# Reading a nanobody interface, swap by swap

The target is a viral replication-associated protein: MGILSIVLRGISGVGKSVLTHYLERVLHKLGKRVAVISKDAYRTYLNEREGYHYTKEEERRVTEWYRETYRRTAERDDLDYIICDNTHTREEEVLIPCTLTGNVEKAVVIFVGNNTSRTNSSVPEEVIERQRSELEETTPLMINLYAGGAIEWFVIPPRSSDENVAREMIEEFEIIKQECI

The starting nanobody, numbered sequentially along its chain: QVQLQESGGGLEQAGDSLRLSCAASGLTSSTYGMGWFRQAPGKEREFVAYIHWRVPLTYYTNSVKGRFTISRDNAKNTVYLQMNSLKPEDTAVYYCARARGYRLLSSPSDADYWGQGTQVTVSS

Here is the predicted structure of the unmutated complex.
Amino acid sequence: MGILSIVLRGISGVGKSVLTHYLERVLHKLGKRVAVISKDAYRTYLNEREGYHYTKEEERRVTEWYRETYRRTAERDDLDYIICDNTHTREEEVLIPCTLTGNVEKAVVIFVGNNTSRTNSSVPEEVIERQRSELEETTPLMINLYAGGAIEWFVIPPRSSDENVAREMIEEFEIIKQECI
Amino acid sequence: QVQLQESGGGLEQAGDSLRLSCAASGLTSSTYGMGWFRQAPGKEREFVAYIHWRVPLTYYTNSVKGRFTISRDNAKNTVYLQMNSLKPEDTAVYYCARARGYRLLSSPSDADYWGQGTQVTVSS
Repeated sequence: MGILSIVLRGISGVGKSVLTHYLERVLHKLGKRVAVISKDAYRTYLNEREGYHYTKEEERRVTEWYRETYRRTAERDDLDYIICDNTHTREEEVLIPCTLTGNVEKAVVIFVGNNTSRTNSSVPEEVIERQRSELEETTPLMINLYAGGAIEWFVIPPRSSDENVAREMIEEFEIIKQECI
Repeated sequence: QVQLQESGGGLEQAGDSLRLSCAASGLTSSTYGMGWFRQAPGKEREFVAYIHWRVPLTYYTNSVKGRFTISRDNAKNTVYLQMNSLKPEDTAVYYCARARGYRLLSSPSDADYWGQGTQVTVSS
């Protein structure tokens, strides 16, 4: 049985981490084995060691870490799901989990909010504005084309996640996984 | 029961404008996406435009960007497609669709309800 990657997408501060929390909780209740990959968690690690600033060089470093971490995680044979809890606003970033590799047989994308959603984030405003522009430039049709297949896409309003939303989405994901077998 | 009814189709000249309407009845409080697909003679039904019912999120196929605008009036449960700078290639039956659950419309399988369609014909 292969891995399904759950790819979150949206600007900083729209509630992706809250959705991740509920998805992980519901999946654990179902006895599913889950890995979570978060660029924010890595930025926090770097900030505690050496300080972190949102520069092109530092963000490239984080994206390189994400690419390698995802690749290794996708090779595991002890997972049912990977949750990719990042903004995924750039084509380079979103194609990392949407280009199937290793034991990952399917990806789904959950768009949380939109490019104009109000945000509750400590991320600098110029970074948020860059993310908004990137979302407009990178479309589902373009991602599907470059991923080489249909990605199944979902949308939820910002900061609206709860256990019921997560449960409903996971029911869909379990059906999708079974159809891949 | 969700029912969708398109209107506003017709015959236009290239370069003209046309506005389609989709009146919906029976919508529930669940999260919605609504949108438009089109089917030209001898071709598959293809995605045109999507609008989310709760957030200001729209999305278009590349061939209509900058020319078509999707909008909604939640009080009237109606979705619109404003079609400007029409081209002969826009000739098709246009279908209104509702997204199944939380899905974003990008292919016909993402929809659970369809209208019956309205013909748009654009002559040179």

All structures here are computed, and each outcome comes from comparing predicted interfaces, not from measurement.

## CDR3 and the target's strand edge

Round 1 puts phenylalanine in place of the binder's Tyr59 and proline in place of Tyr102. Tyr59, in CDR2, rests on the target's Thr139 and Pro140. Tyr102, in CDR3, lies against Phe154, Ile156 and Glu168, hydrogen-bonds to Glu168 and pairs backbones with Val155. What is the predicted effect on binding?

Prediction: Decline, and a steep one. The binder shifts, bringing Phe59 against the target's Ile143, Tyr146 and Trp153. Pro102 retains the Val155 pairing but loses Glu168. That loss may matter, though the two swaps cannot be judged separately.

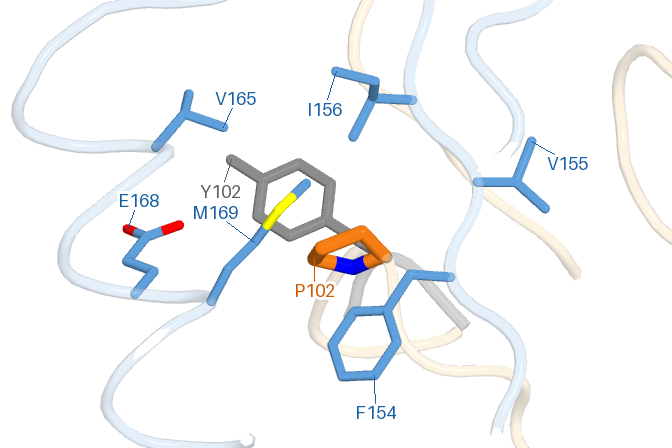
Proline in place of Tyr102 near the target's Phe154, Val155 and Glu168, with the old side chain gray, the new one orange and target residues blue. Only one of the repeated predictions is pictured each time, with dashes for its possible hydrogen bonds; the discussion ignores those that don't recur across predictions.

Round 2 tries arginine alone in place of Tyr102, the ring beside the target's Phe154 and Glu168. Is this expected to be deleterious?

Prediction: Yes, severely. No reliable pose emerges. Arginine could in principle pair with Glu168, but a flexible, charged chain is probably a poor substitute for a ring among hydrophobic neighbors.

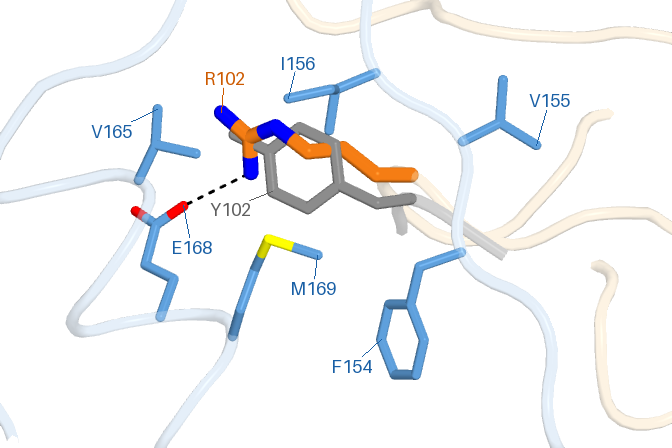
Arginine in place of Tyr102, with the target's Phe154, Ile156 and Glu168.

Round 3 puts glutamine in place of CDR3's Arg103, which forms salt bridges with the target's Glu152 and Glu172 and leans on Phe154. Does predicted affinity rise or fall against the running best, still the starting design?

Prediction: It falls sharply. Gln103 touches Phe154 and hydrogen-bonds to Glu152, but both salt bridges vanish and the pose moves. This acidic patch appears to need a positive charge.

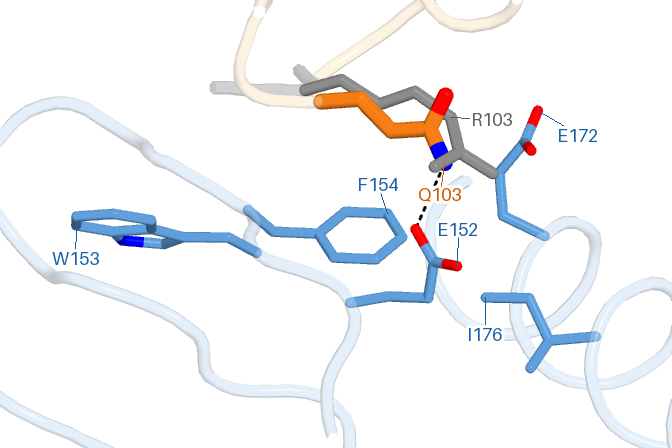
Glutamine in place of Arg103, with the target's Glu152, Phe154 and Glu172.

Round 4 combines isoleucine in place of Val55, a CDR2 residue touching the target's Pro157, with phenylalanine in place of the salt-bridging Arg103. Does the pair reduce predicted affinity?

Prediction: Yes, it seems to drop greatly. The complex has no dependable pose. Removing the charge at 103 is a plausible cause, as with glutamine, but Ile55 may contribute too.

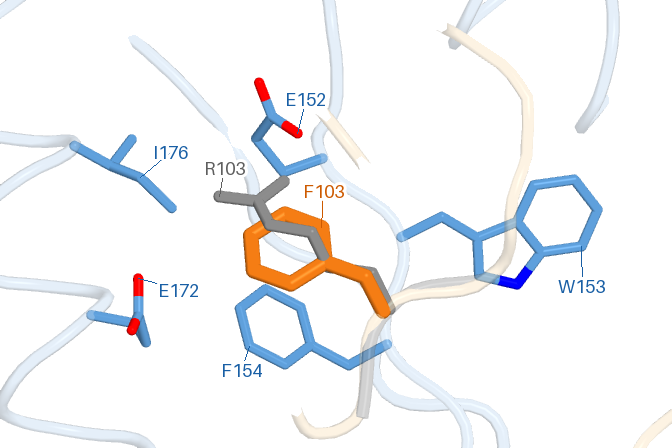
Phenylalanine in place of Arg103, with the target's Glu152, Phe154 and Glu172.

Round 5 brings phenylalanine in place of CDR2's Pro56, whose backbone hydrogen-bonds to the target's Asn114, and asparagine in place of Tyr102, the partner of Phe154 and Glu168. What word sums up the modelled effect?

Prediction: Decline, by a wide margin. The binder's placement is again uncertain. Asparagine probably cannot cover the surface that tyrosine does, although the swap at 56 clouds the explanation. The starting design remains the running best.

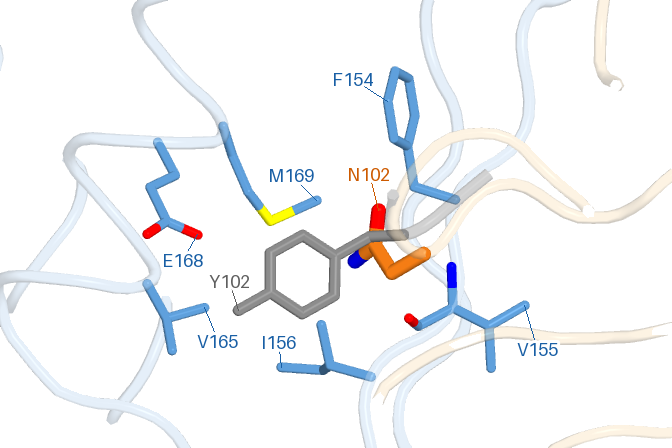
Asparagine in place of Tyr102, laid onto the earlier design's pose, with the target's Phe154, Val155 and Glu168.

## CDR3 around the target's Tyr146

Round 6 puts arginine in place of CDR3's Ser106, which only grazes the target's Leu141 and Asn144. Is that predicted to harm binding?

Prediction: No, it is advantageous, and this becomes the running best. Arg106 lies against the target's Tyr146, hydrogen-bonds to the backbones of Tyr146 and Ile151, and forms a salt bridge with Glu152. As the pose shifts, the binder's Arg100 pairs with Glu172 and Tyr59 reaches Ile143, while Pro56 loses its bond to Asn114. Arginine's reach and charged tip likely supply an anchor that serine cannot.

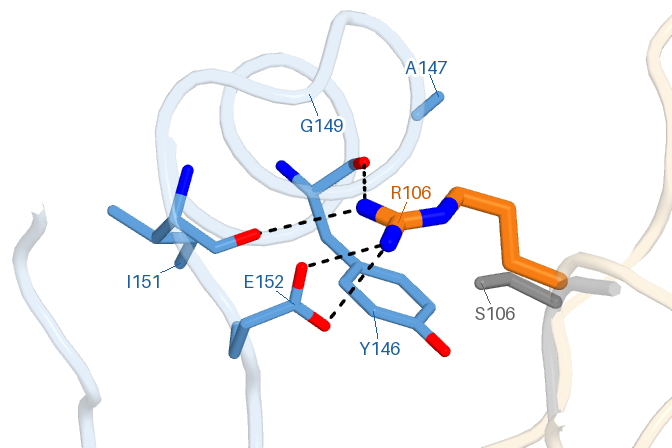
Arginine in place of Ser106, with the old binder laid onto the new pose, near the target's Tyr146, Ile151 and Glu152.

Round 7 puts serine in place of CDR2's Arg54 and valine in place of CDR3's Leu104. Arg54 touches the target's Pro157. Leu104 contacts Tyr146, Trp153, Phe154 and Val155, with backbone hydrogen bonds to the first two. Is affinity expected to be gained or lost?

Prediction: Gained, so both swaps carry forward. Val104 keeps those hydrogen bonds and all the packing except Phe154, while Ser54 hardly reaches Pro157. Valine's liking for extended backbones may help, but the contacts do not explain the gain or assign it to either swap.

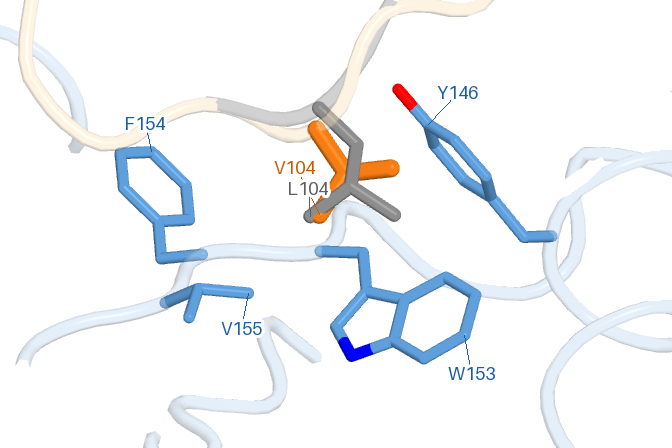
Valine in place of Leu104, with the target's Tyr146, Trp153 and Val155.

## The CDR2 and CDR1 side

Round 8 tries arginine in place of the binder's Leu57, which now sits against the target's Trp153. Does it lower predicted affinity?

Prediction: Yes, it seems to fall a long way. Arg57 contacts the target's Phe111 instead, while the binder's Val55 loses Phe111 and Tyr59 loses Ile143. A long, charged side chain probably disrupts this hydrophobic patch.

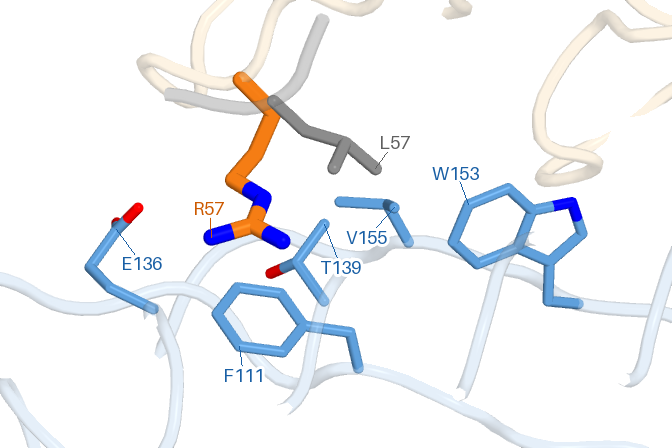
Arginine in place of Leu57, with the target's Phe111, Trp153 and Val155.

Round 9 puts threonine in place of CDR1's Ser30, which just brushes the target's Pro157. What change in binding is predicted?

Prediction: None. Thr30 makes no lasting contact, so its extra methyl group presumably has nothing to offer. Ser30 stays.

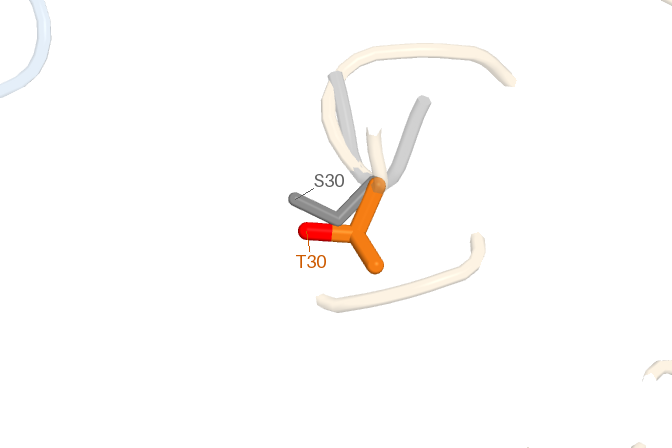
Threonine in place of Ser30, with no target residue close enough to draw.

Round 10 makes three CDR2 swaps: aspartate in place of Pro56, isoleucine in place of Leu57 and tryptophan in place of Tyr59. Pro56 skims the target's Asn114, Leu57 touches Trp153, and Tyr59 rests on Ile143 and Tyr146. Is the combination deleterious in the model?

Prediction: No, it is beneficial, and all three join the running best. Ile57 adds the target's Val155 to its contacts and Trp59 adds Ala147, while Asp56 stays peripheral. Broader hydrophobic packing is a reasonable explanation, though no single swap can claim the credit.

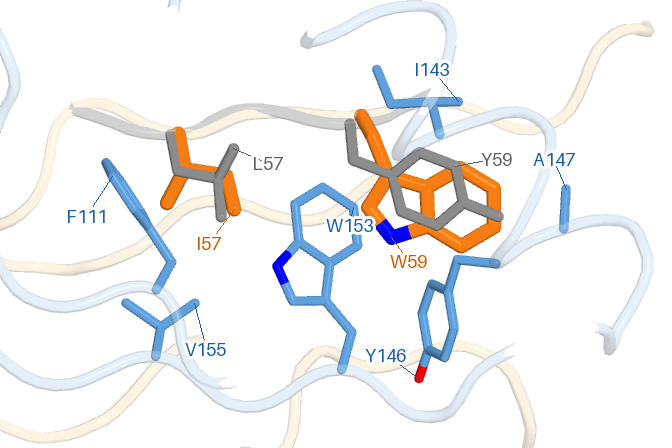
Tryptophan in place of Tyr59 and isoleucine in place of Leu57, with the target's Ile143, Tyr146, Ala147, Trp153 and Val155.

## Along the target's helix and strand

Round 11 puts serine in place of the binder's Trp59, which covers the target's helical Ile143, Tyr146 and Ala147. Which way does predicted affinity move against the running best?

Prediction: Far down. Ser59 scarcely reaches Ile143 and Asn144, and the binder's Arg106 loses its bond to Ile151. This face of the helix seems to need a broad side chain.

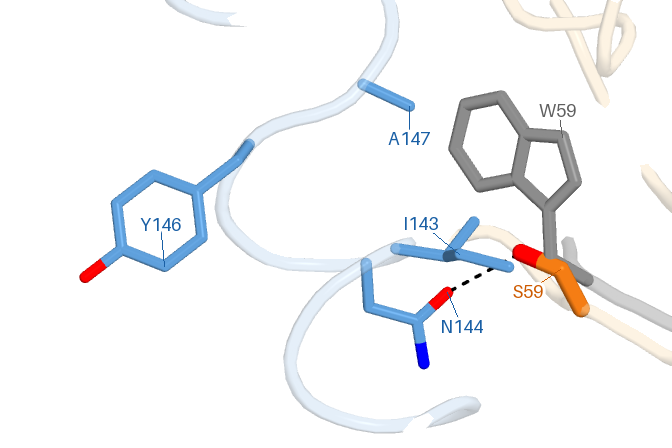
Serine in place of Trp59, with the target's Ile143, Tyr146 and Ala147.

Round 12 tries isoleucine in place of the binder's Arg106, which bonds to the target's Tyr146 and Ile151 backbones and pairs with Glu152. Does this reduce the expected affinity?

Prediction: Yes, it appears to drop heavily. Ile106 nestles against Tyr146 and Trp153 but loses those polar links, and the binder's Asp110 ends up near the like-charged Glu152. Hydrophobic contact apparently cannot replace arginine's charge and hydrogen bonds.

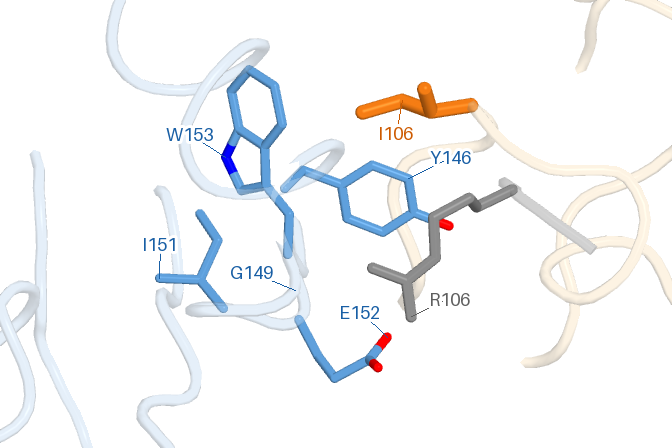
Isoleucine in place of Arg106, with the target's Tyr146, Ile151, Glu152 and Trp153.

Round 13 puts threonine in place of the binder's Ile57, which touches the target's Trp153 and Val155. What verdict describes the predicted effect?

Prediction: None. Thr57 keeps Trp153 but gives up Val155, and the binder's Trp59 now also reaches Trp153, perhaps compensating. A smaller, uncharged side chain seems acceptable here. The running best keeps Ile57.

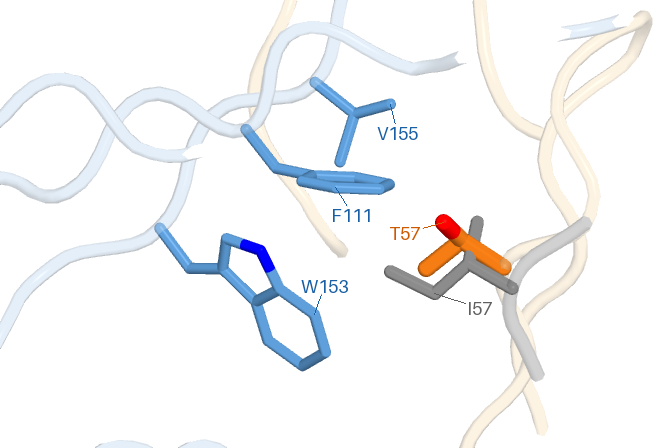
Threonine in place of Ile57, with the target's Phe111, Trp153 and Val155.

## The rim of the interface

Round 14 combines isoleucine in place of CDR1's Ser30 with phenylalanine in place of CDR3's Leu105. The old residues only graze the target, at Pro157 and Tyr146 respectively. Is the pair expected to hurt binding?

Prediction: Yes, it is deleterious, and neither swap is kept. Ile30 remains marginal, while Phe105 and the binder's Arg106 each gain a backbone hydrogen bond to Tyr146. These contacts do not account for the decline, and either swap could be responsible.

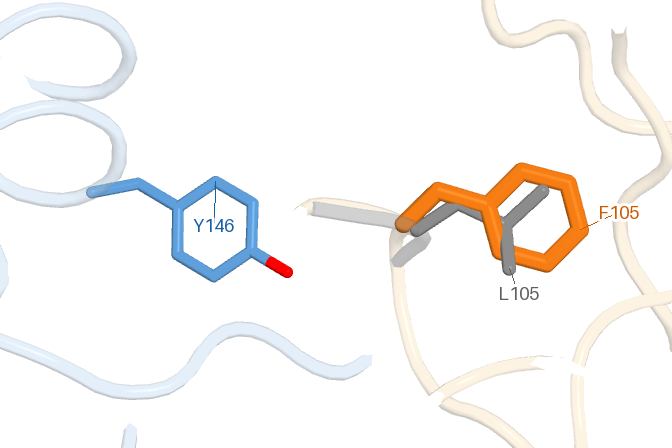
Phenylalanine in place of Leu105, beside the target's Tyr146.

Round 15 puts isoleucine in place of CDR1's Thr31, which rests on the target's Pro157. Does the modelled binder gain or lose affinity?

Prediction: Neither, so Thr31 stays. Ile31 makes the same contact, suggesting that either branched side chain serves at this edge.

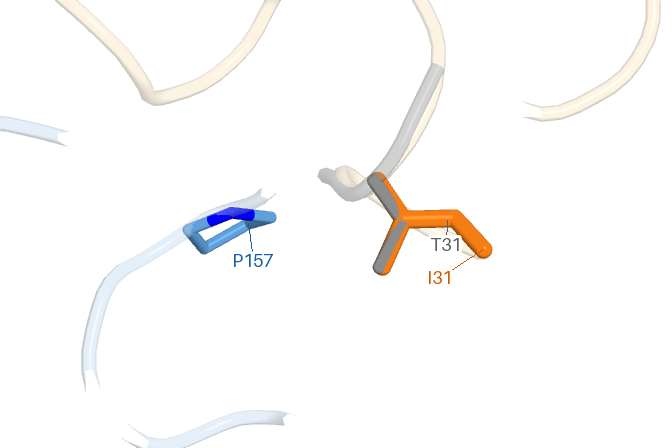
Isoleucine in place of Thr31, beside the target's Pro157.

## What this target wants

The best design overall comes from round 10 and differs from the start at Ser54, Asp56, Ile57, Trp59, Val104 and Arg106. It is predicted to bind far better than the starting nanobody, with a confidently modelled interface.

Its sequence is: QVQLQESGGGLEQAGDSLRLSCAASGLTSSTYGMGWFRQAPGKEREFVAYIHWSVDITWYTNSVKGRFTISRDNAKNTVYLQMNSLKPEDTAVYYCARARGYRVLRSPSDADYWGQGTQVTVSS

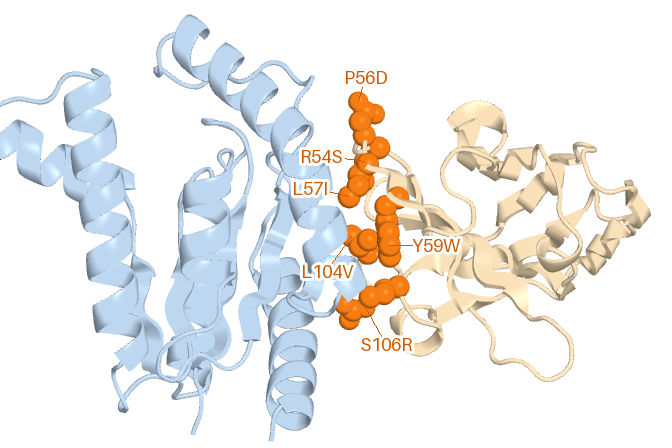
The whole final complex, with the target pale blue, the binder pale orange and side chains that differ from the start as orange spheres.

The predictions favor a CDR3 that pairs backbones with the target's strand, through binder positions 102 and 104 to Val155 and Trp153. They favor tyrosine at 102, reaching the target's Val165, Glu168 and Met169, and a compact hydrophobic residue such as valine at 104. Positive charge belongs opposite the target's glutamates: the binder's Arg103 spans Glu152 and Glu172, Arg100 also meets Glu172, and Arg106 ties Glu152 to the backbone at Tyr146 and Ile151.

In CDR2, the predictions favor a large aromatic at 59 over the target's Ile143, Tyr146 and Ala147, and a modest, uncharged side chain at 57 against Trp153. The binder's His52 and Val55 extend the packing to Val155 and Pro157, though neither is tested alone. The single CDR1 swaps at 30 and 31 make little predicted difference.

The changes to avoid, by these predictions, are giving up the ring at 102, removing the charge at 103 or 106, shrinking 59 to serine and putting arginine into the hydrophobic patch at 57.